Redesigning an antibody against a thioredoxin-like protein

The target is a thioredoxin-like fold domain-containing protein from Calditrichota, and the sequence here may be just one domain of it.

Target sequence: MSRKIKAILFTHPTCVGCGESIRRMQQWAEERDDLDFEVMSLAGASGHAQAARWHIHSVPTIIFDNNPRYHIMGIPSKTTFEQMMETVRAARTTGGE

The site centres on a strand running through E38, V39, M40 and S41. On one side lie the P13 loop and a helix bearing I22, Q26 and E30. On the other, A43 and G44 lead into a helix bearing A45, S46 and A49.

Starting antibody Fv: VH: EVQLQESGPSLVKPSQTLSLTCSVTGDSVSRNEWSWIRKFPGNKLEYMGYIFADGSTSYHPSLKSRISITRDTSKNQYYLQLNSVTTEDTATYYCASTTKGVWGAGTTVTVSS VL: DIVLTQSPATLSVTPGDSVSLSCRASQSVILLLHWYQQKSHESPRLLIKYASLLKSGIPSRFSGSGSGTDFTLSINSVETEDFGMYFCQQDASSPPTFGGGTKLEIK

The predicted pose of the binder on its target:
Amino acid sequence: MSRKIKAILFTHPTCVGCGESIRRMQQWAEERDDLDFEVMSLAGASGHAQAARWHIHSVPTIIFDNNPRYHIMGIPSKTTFEQMMETVRAARTTGGE
Amino acid sequence: EVQLQESGPSLVKPSQTLSLTCSVTGDSVSRNEWSWIRKFPGNKLEYMGYIFADGSTSYHPSLKSRISITRDTSKNQYYLQLNSVTTEDTATYYCASTTKGVWGAGTTVTVSS
Amino acid sequence: DIVLTQSPATLSVTPGDSVSLSCRASQSVILLLHWYQQKSHESPRLLIKYASLLKSGIPSRFSGSGSGTDFTLSINSVETEDFGMYFCQQDASSPPTFGGGTKLEIK
Repeated sequence: MSRKIKAILFTHPTCVGCGESIRRMQQWAEERDDLDFEVMSLAGASGHAQAARWHIHSVPTIIFDNNPRYHIMGIPSKTTFEQMMETVRAARTTGGE
Repeated sequence: EVQLQESGPSLVKPSQTLSLTCSVTGDSVSRNEWSWIRKFPGNKLEYMGYIFADGSTSYHPSLKSRISITRDTSKNQYYLQLNSVTTEDTATYYCASTTKGVWGAGTTVTVSS
Repeated sequence: DIVLTQSPATLSVTPGDSVSLSCRASQSVILLLHWYQQKSHESPRLLIKYASLLKSGIPSRFSGSGSGTDFTLSINSVETEDFGMYFCQQDASSPPTFGGGTKLEIK
């Protein structure tokens, strides 16, 4: 089985839309077997450090495969999420691993 | 499968430095974040700090003056140093990746004369 | 620091009972609340991530609910291997913190 696509959702305790984004990503990850999903908080040390490294300034934001070029800002729609998954999968075949 | 194993002394005298090693298999110590967590007598868990993939660290504020977390990527290990220990530092020490939900077996360290 | 308050401190039950364990956070952790089980002389075992996501390999009698500041771990029909300590943990705000634990013991 090929390596799962990694998605990191950045959040903050005061973020109104972050709860909905988490719920959607959890549901979509459960519906498939090719996604490994994490959540980080900008108020937490880990999330703060990673967001600084990738220059993430708004939440919710999802970063795919540890590559900030592959991101979704705001609460994701299913269509946008599916399109991003296909984009990342395609990039893997050209970039290899 | 990621696996973590703590090693180091089980007894340290007050005022000395506690040094522990975590050996990581199944993942690279340079690709994820790794942490040290301790459990005191009485079952209280305390997050001590962690080292990020880029080698930077974050420490619990109460420990920042005497804690150091480092790594050796060639050995795939990361380390805890806790300076100036007292009997209040007696605990079971775990290395862990809470992001991945994996913990080592833990090593009990007693600080005593 | 976000304080996680777990209640009750001890819960005495007979195998077959269903139980709920509470964790309350001093400020919102959104859904970044996780549940661990720790049996005597063992390392903590992750049961649930993000309030309700059951970790692979954990029996379905475990479930989690809640958001914001109020969270619940439920065990439907407790089995003998379930006795031990249960901790909640947050990583929404630095530093990460753990609750004081609930001891689940045989009545």

Binder residues carry H: or L: for the heavy or light chain, and target residues have no prefix. Numbering is sequential along each chain, not an antibody scheme. All structures and binding changes here come from a computational model judging predicted interfaces, and none is measured.

At the start, L:L32 and L:Y50 rest on the strand, the light chain's third loop follows S41 to G44, and H:E33, H:Y50 and H:F52 gather around S46. Each variant is built on the best design so far and compared with it.

Here L:L53Y, L:A92E and L:S93T lower predicted binding. The new tyrosine leaves E30 for Q26 and the backbone of R23, the glutamate adds hydrogen bonds to T11 and S41, and the threonine meets A43. Across the interface, however, H:E33 and H:Y50 lose their hydrogen bonds to S46, and H:T99 leaves E38. The light chain's gains may come at the heavy chain's expense.

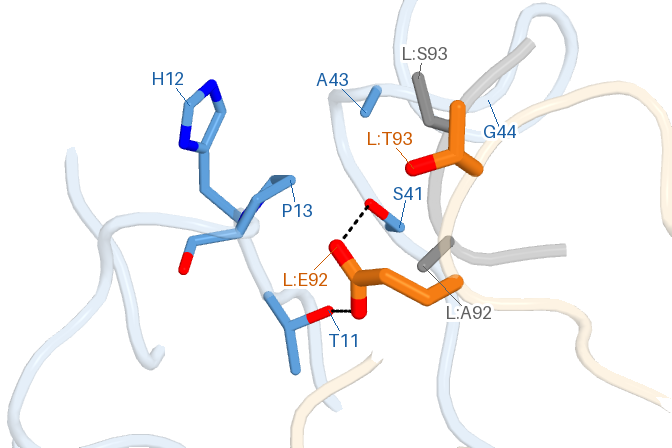
L:A92E and L:S93T near T11, S41 and A43, with old side chains gray, new ones orange and target residues blue. Dashes in these pictures mark polar contacts in a single prediction; the text follows the consensus of the predictions, so the two can differ.

For H:E33S, L:L31F, L:S52D and L:L53F, the forecast against the target is strongly unfavorable. The model cannot place this variant reliably, so only the old contacts offer clues. Serine may be too short to keep the H:E33 hydrogen bond to S46, and phenylalanine may crowd I22, where L:L31 sits.

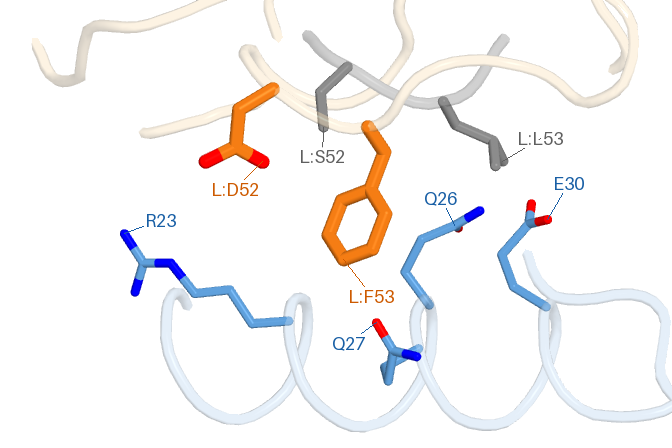
L:L53F and L:S52D beside R23, Q26, Q27 and E30.

In terms of predicted binding, L:L32T, L:L53I and L:S93D make the binder far inferior to the best design so far. No dependable pose emerges. L:L32 lies against V39 and S41, and a shorter, more polar threonine might leave that patch poorly covered, though either companion swap could share the blame.

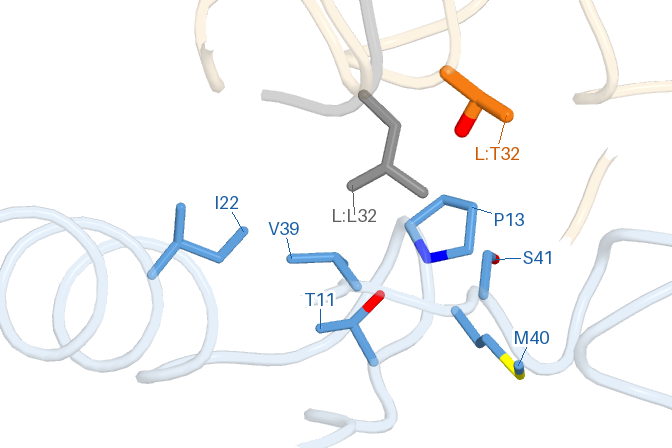
L:L32T with P13, I22, V39 and S41.

Together, H:D54W, L:I30H and L:Y50V are predicted to strongly disfavor binding, and the docking becomes uncertain. L:Y50, in the second light-chain loop, normally leans on E38 and V39 and hydrogen-bonds to the V39 backbone. Valine has neither the ring nor the hydroxyl for that job. Histidine also makes the L:I30 contact with H12 and P13 more polar.

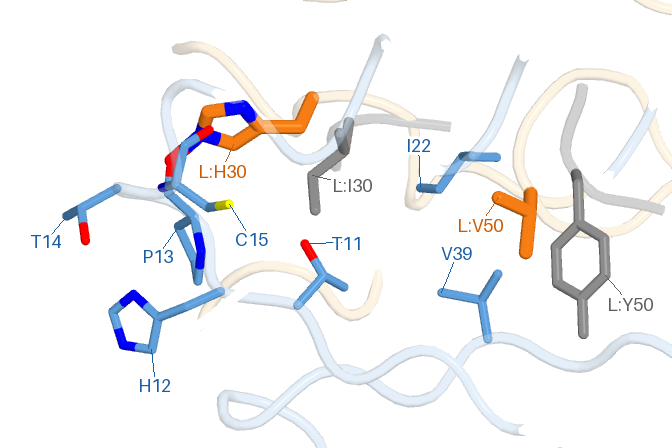
L:I30H and L:Y50V with H12, P13 and V39.

Introduced into the best design so far, L:Y50N, L:L53F and L:S93G produce a predicted loss in binding. Asparagine only grazes I22, Q26 and V39, and the tyrosine's hydrogen bonds are gone. The phenylalanine settles on Q26 instead of E30. A new salt bridge between H:K100 and D36 apparently cannot make up for the looser hold on the strand.

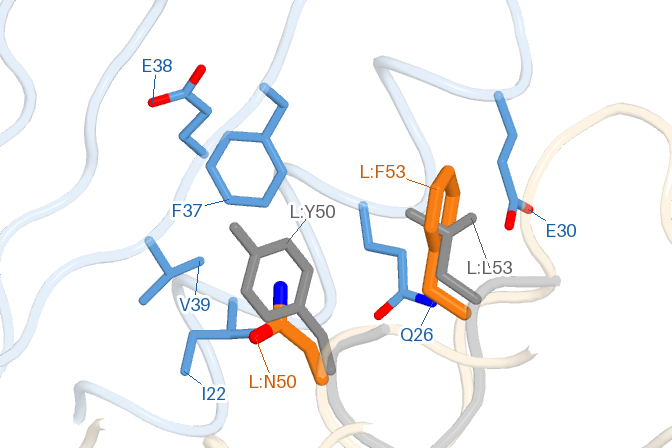
L:Y50N and L:L53F among Q26, E30, E38 and V39.

Here H:A53L, H:T99R and L:V29L raise predicted binding sharply, and all three are carried forward. In the third heavy-chain loop, threonine simply rests on E38. Arginine forms a salt bridge with that acid and lays its long side chain against M40, at the price of approaching the positive K6. Neither leucine makes steady target contact, so arginine is the likeliest contributor, although it is not tested alone.

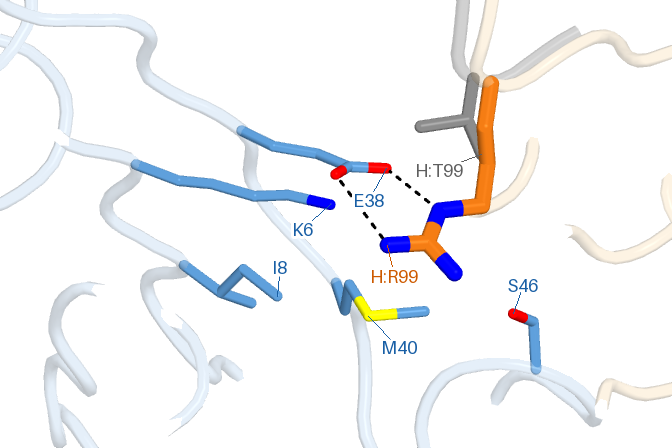
H:T99R with K6, E38 and M40.

The outlook for L:I30Q, L:L31I, L:Y50K and L:D91A is strongly unfavorable for binding, with no trustworthy placement on the target. Polar, flexible side chains replace both the isoleucine on P13 and the tyrosine spanning F37 to V39. Losing those two nonpolar surfaces is a plausible cause.

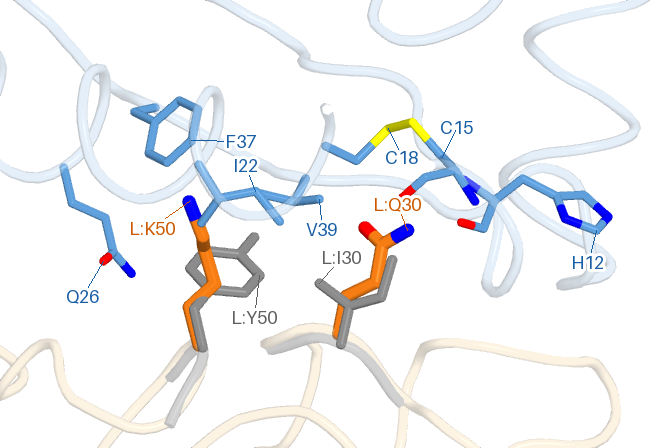
L:Y50K and L:I30Q, laid onto the earlier design's pose, with H12, C15, F37 and V39.

The swaps L:L53Y, L:A92E, L:S93T and L:P96E presumably make the binder superior in modelled binding, and they are kept. The tyrosine covers both Q26 and E30. L:E92 keeps its backbone hydrogen bond to S41, adds a backbone bond with G44 and touches P13, while L:T93 makes only glancing contact. L:E96 just reaches A45 and S46, which the proline did not steadily do. Three of these swaps fared worse in the first variant, so either L:P96E or the changed background seems to matter.

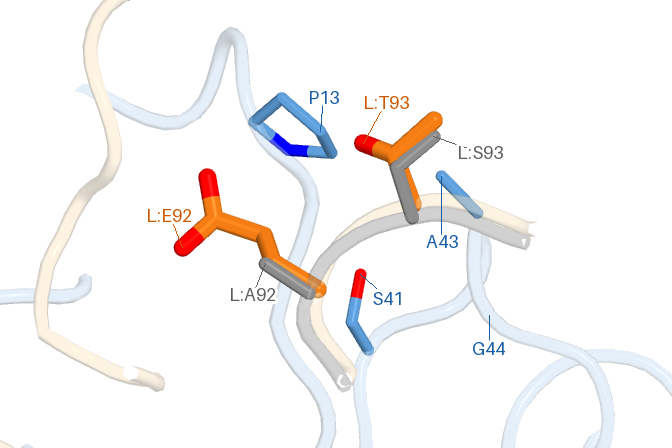
L:A92E and L:S93T with P13, S41, A43 and G44.

Within the binding region, L:Y53L, L:E92A and L:T93A have a roughly neutral influence on predicted binding, so the best design so far stands. Leucine merely brushes Q26 and E30, and L:A92 retains only the backbone bond to S41. The lost contacts appear dispensable, which points indirectly to L:E96 as a source of the preceding gain.

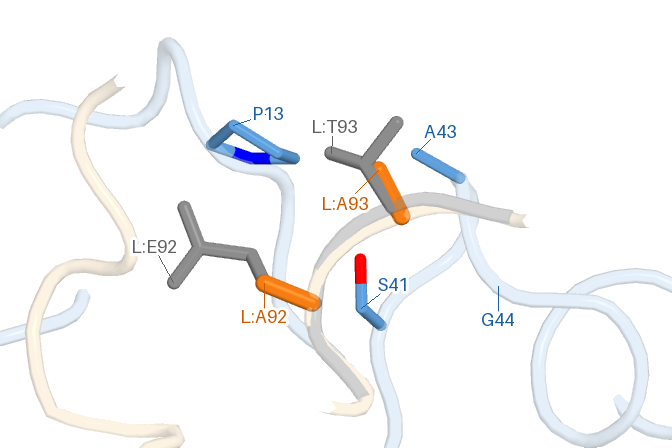
L:E92A and L:T93A beside P13, S41 and G44.

Introducing H:Y50E, H:F52Y, H:L53V and L:Y53Q produces a large predicted loss in binding. The glutamate gives up the ring's contact with A45. H:Y52 hydrogen-bonds to the S46 backbone but no longer covers A45 or A49, and H:E33 loses its bond to S46. Alanines offer only methyl groups, so this helix probably suits nonpolar ring faces better than added polarity. L:Q53 also has little hold on the other helix.

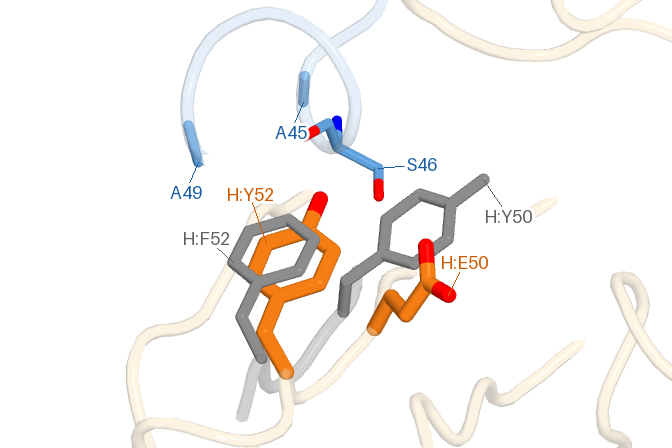
H:F52Y and H:Y50E facing A45, S46 and A49.

Here H:R99W, L:L32K, L:Y50W and L:E92Y lower predicted binding steeply, and the model settles on no clear pose. Tryptophan cannot replace the arginine's salt bridge to E38, and both residues that rest on V39 change at once. With three contacts along the strand disturbed, no single swap can be blamed.

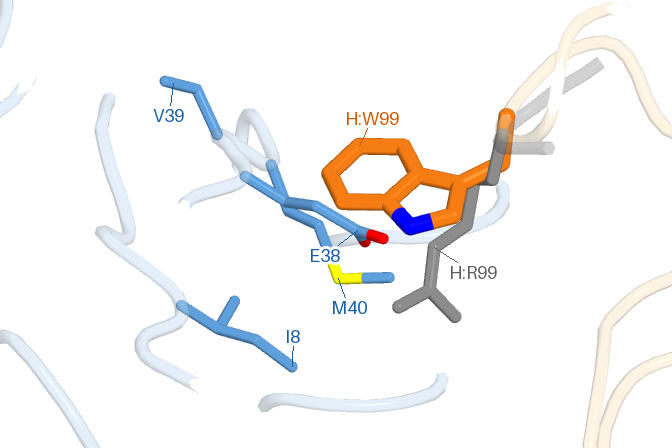
H:R99W, laid onto the earlier design's pose, with E38, V39 and M40.

For H:L53P, L:E92A and L:T93A, the prediction is essentially no effect on binding, and they are not adopted. Proline gives up only a faint touch on R53. L:A92 again holds the S41 bond, which makes sense because a backbone hydrogen bond needs no particular side chain.

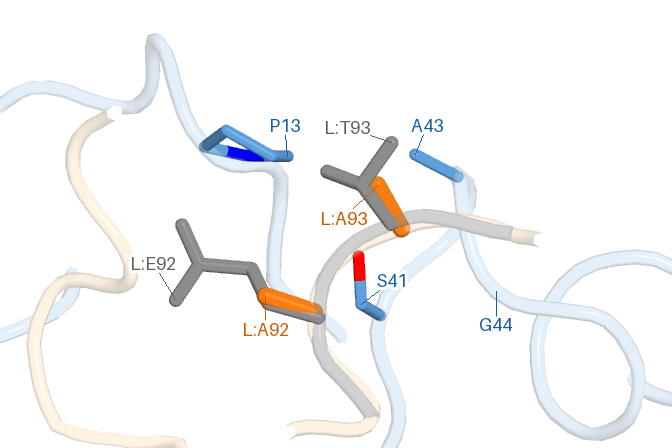
L:E92A and L:T93A with S41, A43 and G44.

With L:Y50K and L:E92D, the binder is expected to be far inferior to the best design so far, and its position on the target is unresolved. Position L:92 tolerates alanine, so suspicion falls mainly on the lysine, a poor substitute for a ring lying on V39. Aspartate holds its charge closer to the backbone than glutamate does, though, and may contribute.

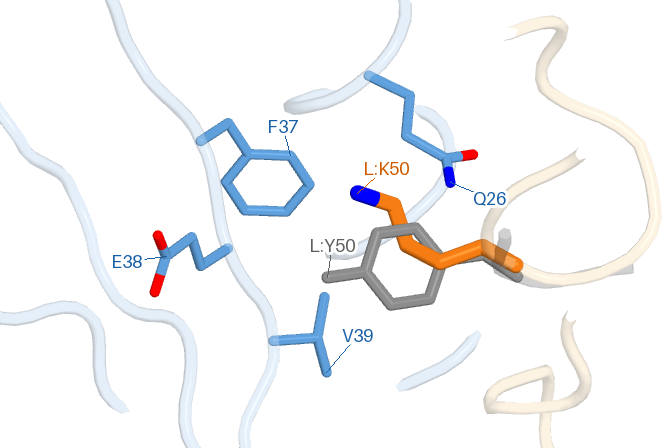
L:Y50K next to Q26, F37, E38 and V39.

In the model, L:I30W, L:L32K and L:Y50L strongly disfavor binding. Tryptophan extends the isoleucine's contact with P13 and C18 to T11, G19 and I22. Yet L:K32 trades packing on V39 and S41 for a hydrogen bond to the V39 backbone, and L:L50 touches V39 without the tyrosine's hydrogen bond. Both heavy-chain rings also leave A45. A broader contact at the rim apparently does not repay these losses.

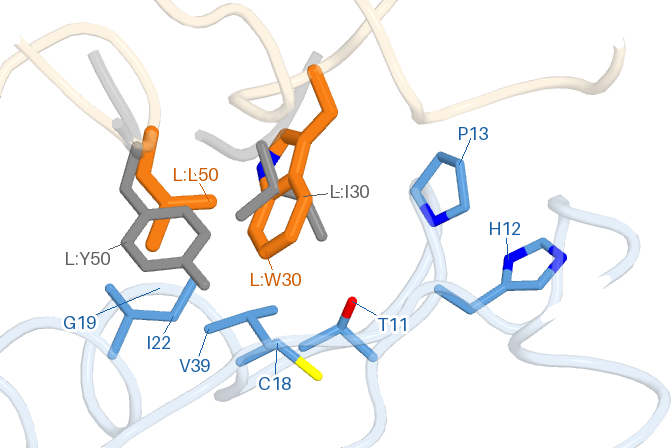
L:I30W and L:Y50L with P13, C18, I22 and V39.

Introduced into the best design so far, H:D54L and L:L31G produce a predicted gain in binding, and both are retained. Each removes a contact, H:D54 with R53 and L:L31 with I22, and neither new residue steadily touches the target. Elsewhere, L:I30 trades C18 for T11, L:L32 adds M40, and L:S52 hydrogen-bonds to Q26. Glycine may let the light chain settle more snugly, but the two swaps are not separated.

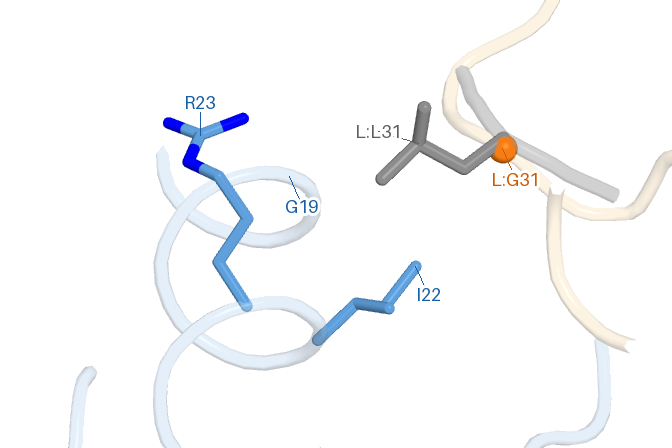
L:L31G near G19, I22 and R23.

Here L:L32V and L:K49Q lower predicted binding greatly, leaving no convincing pose. Valine is still nonpolar but is one carbon shorter, and may not span V39, M40 and S41 as leucine does. The framework residue L:K49 has no steady target contact, so any effect from its swap is probably indirect.

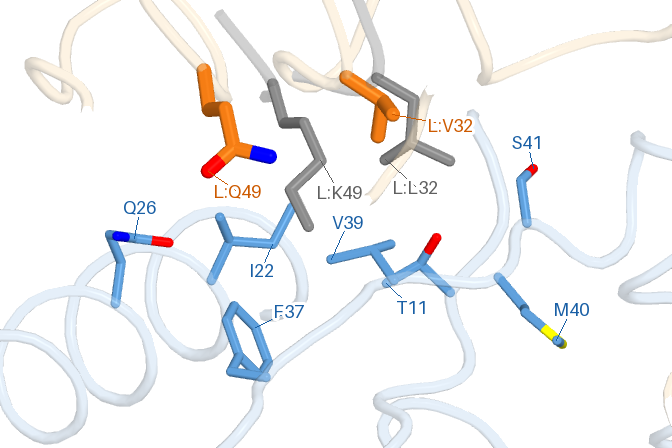
L:L32V and L:K49Q with V39, M40 and S41.

The overall best design carries H:A53L, H:D54L, H:T99R, L:V29L, L:L31G, L:L53Y, L:A92E, L:S93T and L:P96E. Its interface is modelled with confidence, and it is predicted to bind far better than the start.

Best design: VH: EVQLQESGPSLVKPSQTLSLTCSVTGDSVSRNEWSWIRKFPGNKLEYMGYIFLLGSTSYHPSLKSRISITRDTSKNQYYLQLNSVTTEDTATYYCASTRKGVWGAGTTVTVSS VL: DIVLTQSPATLSVTPGDSVSLSCRASQSLIGLLHWYQQKSHESPRLLIKYASYLKSGIPSRFSGSGSGTDFTLSINSVETEDFGMYFCQQDETSPETFGGGTKLEIK

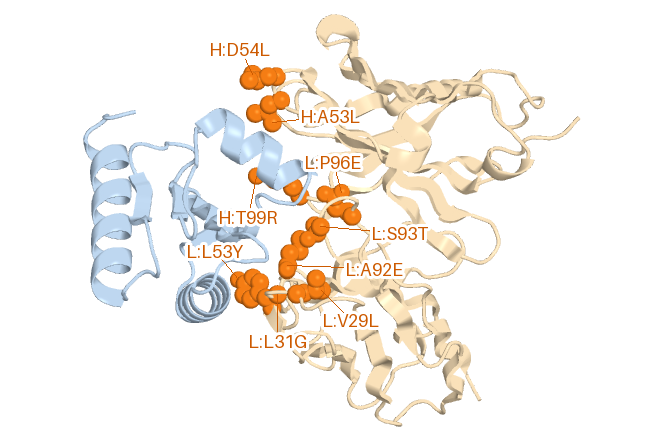
The whole final complex, with the target pale blue, the binder pale orange and side chains that differ from the start as orange spheres.

The predictions favor a binder that holds the central strand with leucine at L:32, tyrosine at L:50 to cover V39 and hydrogen-bond to its backbone, and arginine at H:99 to pair with E38. Around this core, they favor nonpolar L:I30 on P13, the rings of H:Y50 and H:F52 on the A45 helix, and H:E33 bonded to S46. The third light-chain loop contributes mainly backbone bonds, from L:92 to S41 and L:94 to A43, while L:E96 bonds to the A45 backbone in the best design. Side chains at L:53, L:92 and L:93 seem more forgiving, and L:31 can be as small as glycine.

The predictions argue against shortening or charging L:32, replacing L:Y50, or making the rings over A45 and A49 more polar. Every variant that does so fares worse, though always with other swaps alongside, and extra contacts at the rim do not rescue a weakened hold on the strand.